Client: My binder covers a surface made of short strands and a neighboring helix, on a cytidine deaminase from the Parcubacteria group.

The target sequence is: MTLGINGVLLETATIVELIDRARAARDNSYAPYSHFNVGAAILAGNTKGERMIIGGCNVENAAYGDTICAERTAALKAVSEGFRKFFAYAVVGGFDNSMSKILRRLAQKNYITPCGSCRQVTNEFDANPCLVILARDTGEVLMTTLDRLLPAGFGPRSLGVDATIYHRLATSTNR

The starting binder is: DDEDDYEYPVELIEEDDDDEPTAVLIQVRRLKRDPDEIRLVIGRYSLEEARELAERFREFIREVERRR

Predicted complex (target, then binder):
Amino acid sequence: MTLGINGVLLETATIVELIDRARAARDNSYAPYSHFNVGAAILAGNTKGERMIIGGCNVENAAYGDTICAERTAALKAVSEGFRKFFAYAVVGGFDNSMSKILRRLAQKNYITPCGSCRQVTNEFDANPCLVILARDTGEVLMTTLDRLLPAGFGPRSLGVDATIYHRLATSTNR
Amino acid sequence: DDEDDYEYPVELIEEDDDDEPTAVLIQVRRLKRDPDEIRLVIGRYSLEEARELAERFREFIREVERRR
């Protein structure tokens, strides 16, 4: 079965895989300060039409302003691999076992939404649309669009930049 | 919304994972008037769990037939 919003279609198996890869990435989370582990996985494309799923986890820092969210970790990894067109991403979160069972269950009553900074970073590479998949450990999933989460978002077009041609221009010099 | 048109498709995907097949049940809920939001419930069932569920359905059917 395929599901989609505004012309971006995902097979349900791909949605499941994105969630599974986000959970696998969460297992590597470094969150000793908040005890809240987050994983993300991005379906991204390159200029050759190849697609890849790239996972990332949150990485906290004692200087809290240097903390990097799971979505941003995945986005930067994807770009460094040459994948700059984001079609969809999944996010999962939860407290680790050092937190009470009650708190861990309460955290699963809400979807983990990307923070404003993470939405801005992923918006830079939006395939237009980019699907956002928010998954609870309960099996409940909300799928929406990045535009819905960051309406009138600041992006390359806000500065008169056509990012769709950038890769070709920046890499076409051969050397 | 009480007046919404919902779509409730159901899909079953078999996963061959390591030693034992699992079933992934995907239930989709979609408001026809809100095309920008899709809700899913994804459940995983081992063979043992699937067998138990099937037996509960058989038991329900037998009980209903007994009342006829």

Consultant: That surface includes the target's N-terminal strand at Leu3 to Ile5, its strand from Gly139 to Thr145, and the helix bearing Thr12 and Val16. The binder meets it with a three-stranded sheet. All the structures and binding effects here are computed, not measured.

Client: Tell me whether changing the binder's Asp36 to His gains or loses affinity.

Consultant: It is predicted to lose affinity. This loop residue keeps its hydrogen bonds to the target's Asn6 and Thr144, but trades packing against Ile5 for contact with Arg148. The binder's Ile38 also shifts from the target's Leu3 toward Gly4, and its Ile26 leaves Val16. The bulkier ring may be unsettling hydrophobic contacts beyond the loop.

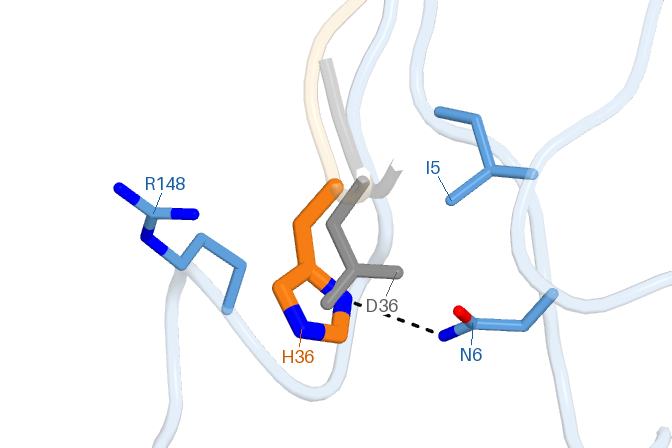
Asp36 to His beside the target's Ile5, Asn6 and Arg148, with the old side chain gray, the new one orange and the target's residues blue. Here and below, any dashes link polar atoms that lie close in one sampled model; a bond that most other predictions lack is treated as absent in the text.

Client: Might the design combining Asp36 to Glu, Glu37 to Gln and Ile38 to Thr bind more poorly?

Consultant: Yes, poorer binding is expected. These residues lead from the loop into the binder's third strand. Originally, Glu37 rests against the target's Leu142, while Ile38 contacts Leu3 and Met143 and pairs its backbone with Met143. The variant has no reliable placement. A smaller, polar threonine could suit that hydrophobic site badly, but the three effects cannot be separated.

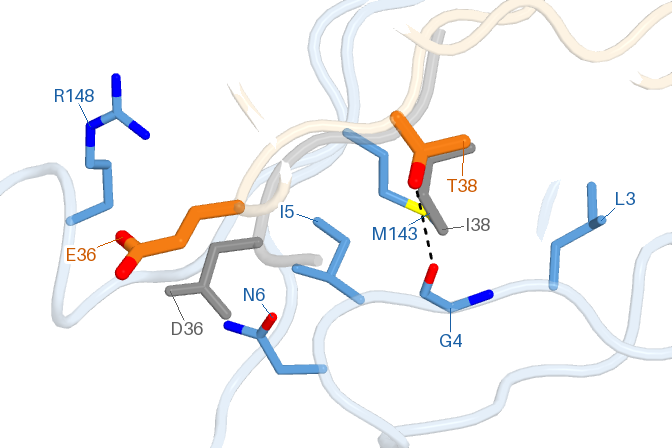
Asp36 to Glu and Ile38 to Thr near the target's Leu3, Ile5, Met143 and Arg148.

Client: True or false: Val41 to Leu would outperform the best design so far, still the starting binder.

Consultant: True, it is predicted to outperform it. On the third strand, valine only grazes the target's Gly139 and Glu140, whereas leucine settles against both. Its extra reach probably closes a small gap. Leu41 is carried forward.

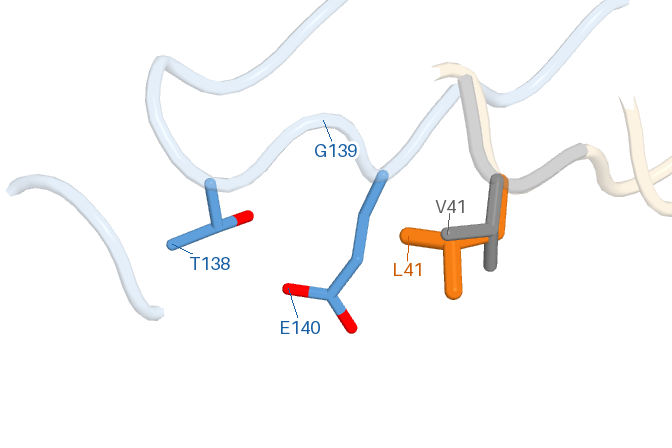
Val41 to Leu beside the target's Thr138, Gly139 and Glu140.

Client: Does affinity rise or fall with Val10 to Ala, Glu11 to Asp and Arg39 to Gln together?

Consultant: Predicted affinity falls sharply. Beforehand, Val10 on the first strand just brushes the target's Met1. Glu11 lies against Met1 and hydrogen-bonds to its backbone and to Thr12, while Arg39 on the third strand leans on Leu142. The variant's position is uncertain. Every replacement is smaller, so lost reach is plausible, though no single substitution can be blamed.

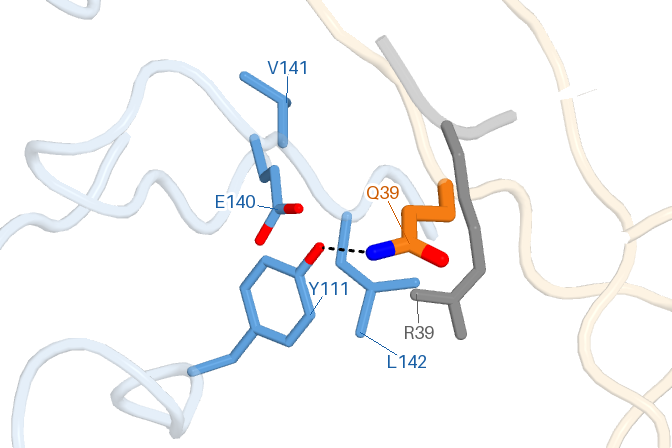
Arg39 to Gln near the target's Tyr111, Glu140, Val141 and Leu142.

Client: Would you expect Leu41 to Phe to weaken binding?

Consultant: No, binding should be similar. The ring covers the target's Gly139 and Glu140 just as leucine does. Elsewhere, the binder's Ile26 loses touch with Val16, and its Arg44 approaches the target's like-charged Arg23. Once the side chain reaches this surface, more bulk seems to add little. Leu41 stays.

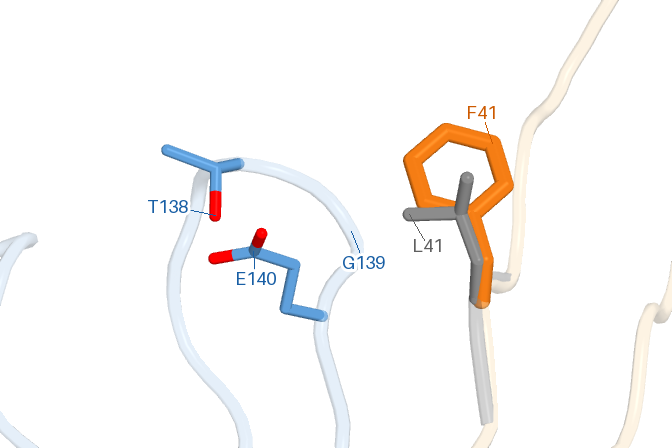
Leu41 to Phe beside the target's Thr138, Gly139 and Glu140.

Client: True or false: Ile42 to Val would beat the best design so far.

Consultant: False, the predictions have them roughly tied. This third-strand residue gives up contact with the target's Val16, but retains its packing with Val141 and its backbone hydrogen bond to Gly139. Valine is also hydrophobic and well suited to strands, which may preserve what matters most. Ile42 stays.

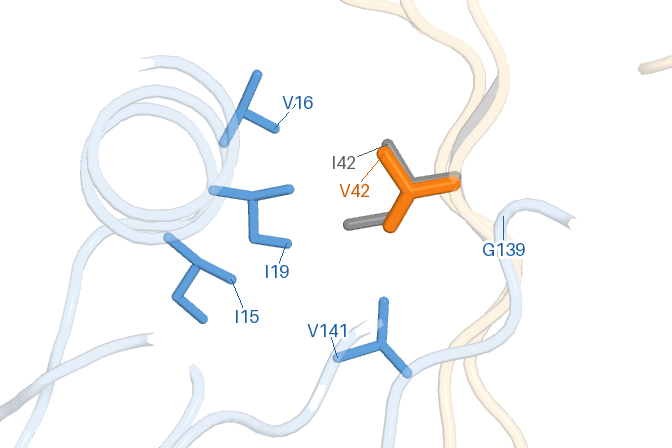
Ile42 to Val near the target's Val16, Gly139 and Val141.

Client: Tell me which way affinity moves with Glu37 to Arg.

Consultant: The computed affinity drops steeply. The loop glutamate lies against the target's Leu142, and with arginine there is no dependable bound arrangement. Reversing the charge might disturb the loop or disfavor approach to a region bearing the target's Arg148. However, Glu37 shows no salt bridge to the target, so its contacts do not explain a loss this large.

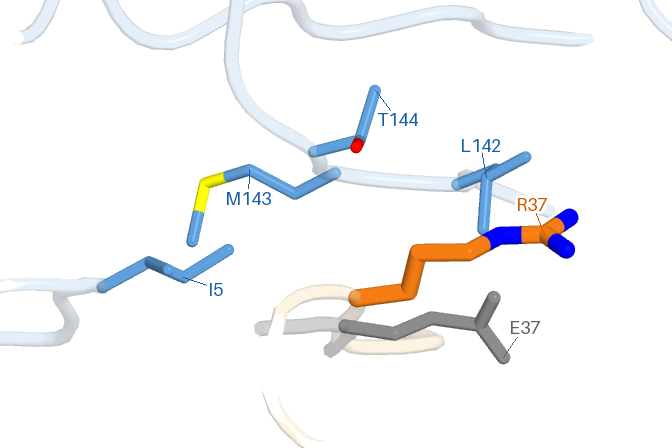
Glu37 to Arg near the target's Ile5, Leu142, Met143 and Thr144.

Client: Might Ile26 to Tyr bind the target more poorly?

Consultant: Yes, much poorer binding is expected. From the binder's second strand, isoleucine fits against Thr12 and Val16 on the target's helix. The tyrosine variant cannot be placed with confidence. A large ring with a polar tip probably fits badly where a compact hydrocarbon side chain joins sheet to helix.

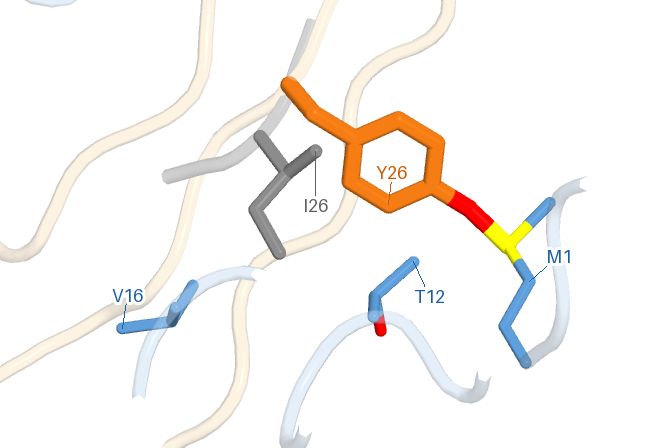
Ile26 to Tyr near the target's Met1, Thr12 and Val16.

Client: True or false: Ile38 to Glu would outperform the best design so far.

Consultant: False, it is predicted to underperform by a wide margin. In the best design so far, Ile38 nestles among the target's Leu3, Ile5 and Met143, with its backbone paired to Met143. No trustworthy complex emerges with glutamate. The likely cost is burying a charge among hydrophobic side chains that cannot replace the water it sheds.

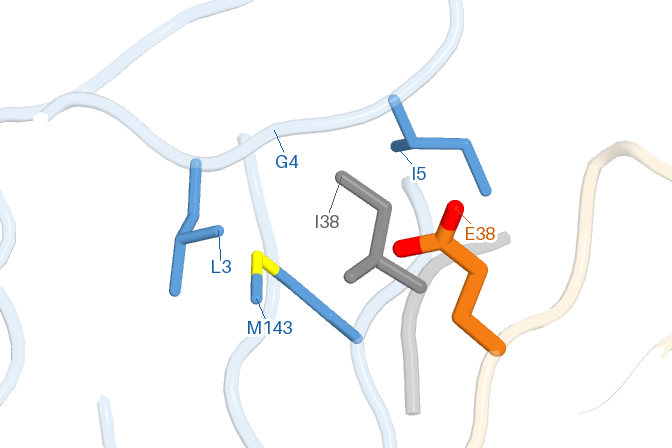
Ile38 to Glu among the target's Leu3, Gly4, Ile5 and Met143.

Client: Does Glu11 to Val gain or lose affinity?

Consultant: It loses affinity in the prediction. Valine cannot make glutamate's hydrogen bonds to the target's Thr12 and Met1 backbone, and it holds no lasting contact. The first strand's other contacts shift: Val10 meets the target's Met1, Leu12 replaces Ile13 against Ala13, and Glu14 nears the like-charged Asp20. Farther off, the binder's Asp36 loses Arg148 and its Ile38 loses Leu3. This suggests that Glu11 helps hold the sheet in position.

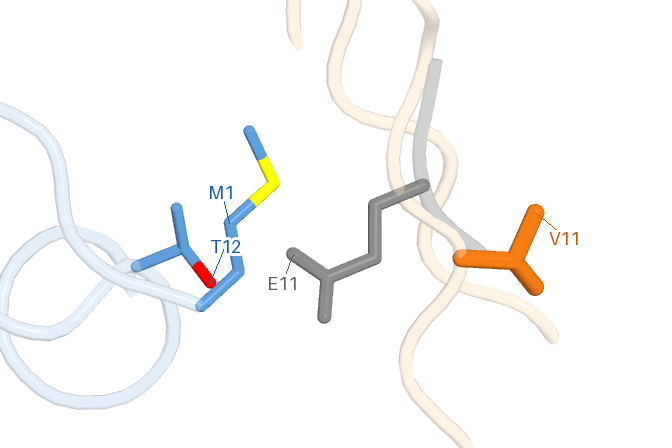
Glu11 to Val beside the target's Met1 and Thr12.

Client: Should I expect poorer binding from Asp36 to Gly?

Consultant: No, it should bind better. Aspartate lies against the target's Ile5 and Arg148, with a backbone hydrogen bond to Thr144. Glycine replaces these with a backbone hydrogen bond to Arg148. The binder also loses Arg30's hydrogen bond to the target's Gly4 and Asp34's salt bridge with Arg148, so contacts alone do not explain the gain. Glycine may relieve strain or crowding in the loop, which would fit histidine's poorer showing. Gly36 joins Leu41 in the best design so far.

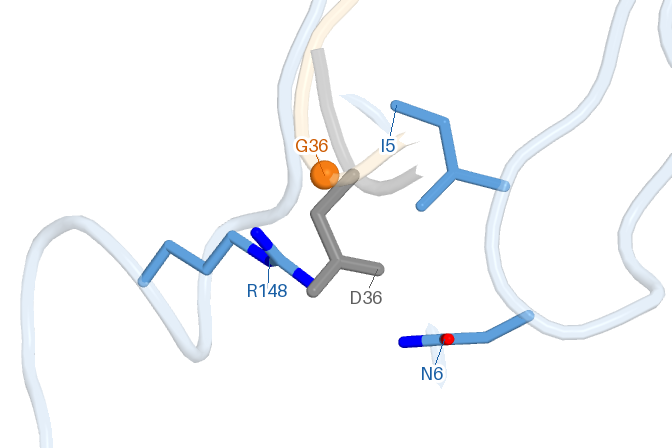
Asp36 to Gly near the target's Ile5, Asn6 and Arg148.

Client: True or false: Glu11 to Lys, Arg30 to Leu and Ile42 to Arg together would outperform that design.

Consultant: False, they are predicted to fall far short. The variant has no convincing position on the target. Lysine cannot accept the hydrogen bonds that Glu11 does, and arginine brings charge to where Ile42 meets the target's Val16 and Val141. Arg30, on the second strand, only skims the target's Thr2 and Leu3 beforehand. The substitutions at 11 and 42 look the likelier causes, but neither is isolated.

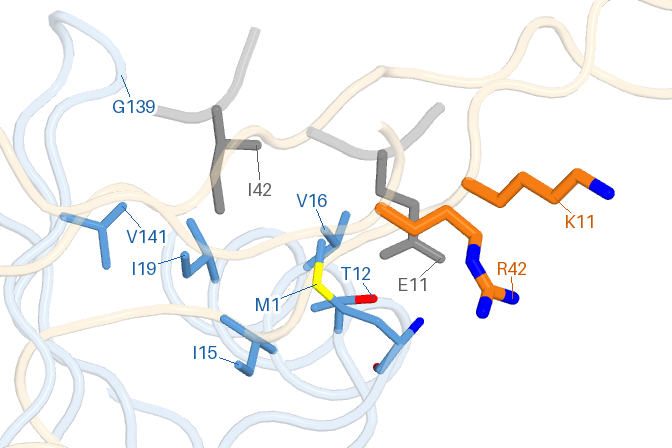
Ile42 to Arg and Glu11 to Lys near the target's Met1, Thr12, Val16 and Val141, with the variant laid onto the earlier design's pose.

Client: Tell me whether Glu63 to Arg gains or loses affinity.

Consultant: It is expected to lose affinity. This position is on the binder's helix, and neither side chain keeps contact with the target. In the loop, Gly36 loses its hydrogen bond to the target's Arg148 while Asp34 regains its salt bridge there. The effect is presumably indirect, and the contacts leave its cause unclear.

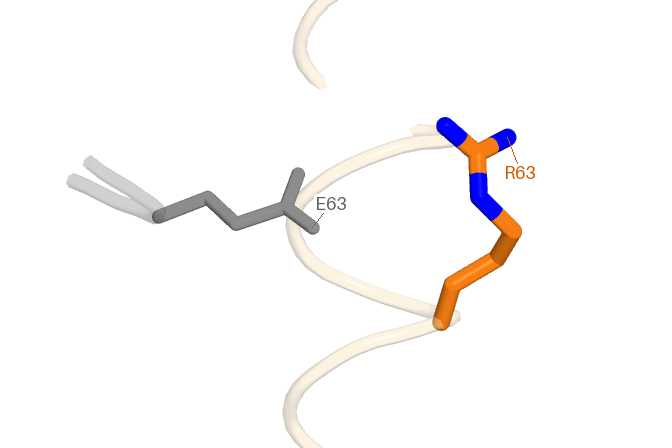
Glu63 to Arg, with the old binder laid onto the new pose and no target residue close enough to draw.

Client: Might Ile26 to His, Ile38 to Val and Arg39 to Tyr together bind more poorly?

Consultant: Yes, far poorer binding is expected. In the best design so far, Ile26 meets the target's Thr12 and Val16, Ile38 sits among Leu3, Ile5 and Met143, and Arg39 rests on Leu142. How the variant would sit is unresolved. Histidine, like tyrosine, puts a ring with polar atoms at 26, and valine may underfill the site at 38, but the loss cannot be assigned to any one substitution.

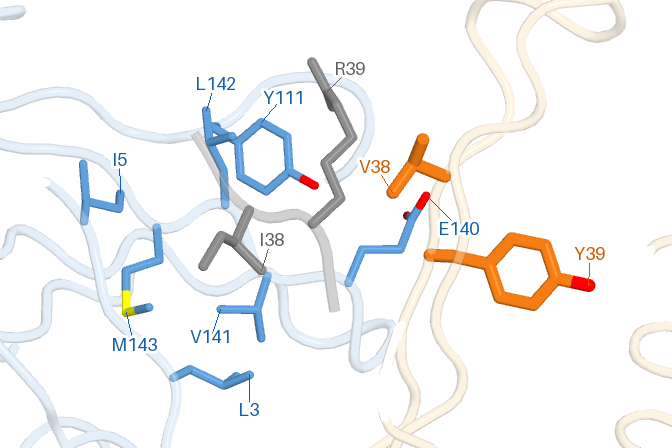
Ile38 to Val and Arg39 to Tyr near the target's Leu3, Ile5, Leu142 and Met143, with the variant laid onto the earlier design's pose.

Client: True or false: Pro9 to Gly, Leu31 to Lys and Glu52 to Arg together would outperform the best design so far.

Consultant: True, they are predicted to outperform it. On the first strand, Pro9 rests on the target's Met1, which glycine scarcely reaches. Position 31 on the second strand and position 52 on the helix have no persistent target contact before or after. Yet the binder's Arg30 recovers its hydrogen bond to the target's Gly4 backbone, and Asp34 its salt bridge with Arg148. A subtle adjustment of the binder's fold could be responsible, though no one substitution can take the credit. All three are kept.

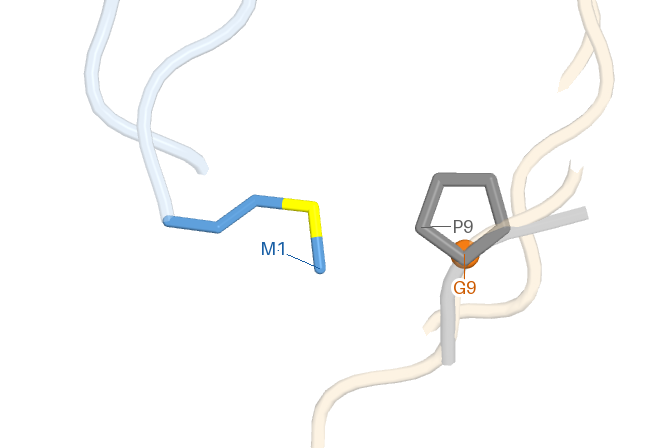
Pro9 to Gly beside the target's Met1.

Client: Which design is best overall?

Consultant: That one, carrying Pro9 to Gly, Leu31 to Lys, Asp36 to Gly, Val41 to Leu and Glu52 to Arg. It is predicted to bind far better than the starting binder, and its modelled interface is confident.

Its sequence is: DDEDDYEYGVELIEEDDDDEPTAVLIQVRRKKRDPGEIRLLIGRYSLEEARRLAERFREFIREVERRR

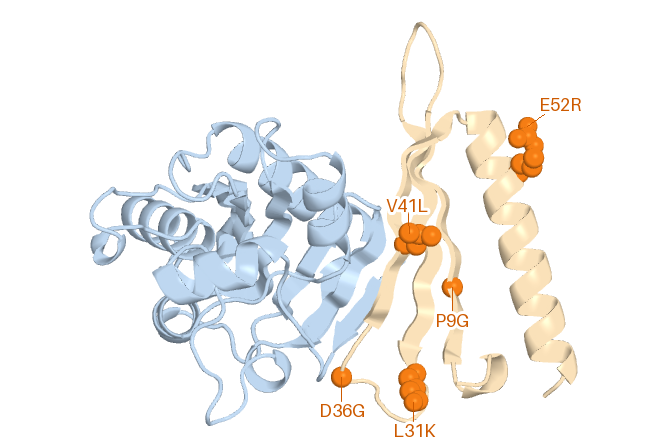
The whole final complex, with the target pale blue, the binder pale orange and the side chains that differ from the start as orange spheres.

Client: What does this target want from a binder?

Consultant: The predictions favor a strand that pairs with the target's own, with the binder's Ile38, Leu40 and Ile42 bonding through their backbones to Met143, Val141 and Gly139. Their hydrophobic side chains, along with Val24, Ile26 and Val28, cover the patch around the target's Leu3, Ile5, Val16, Val141 and Met143. Binder position 42 tolerates valine, while 41 does better with the reach of leucine or phenylalanine.

Around that core, they favor glutamate at binder position 11 to hydrogen-bond with the target's Met1 and Thr12, glycine at 36 and glutamate at 37. Salt bridges from the binder's Asp34 to Arg148 and Arg44 to Asp20 flank the interface, though neither residue is varied here.

They argue against a buried charge at binder position 38, a bulky ring at 26 or 36, valine at 11 and arginine at 37. Even away from the interface, as at 63, a charge reversal can cost predicted affinity.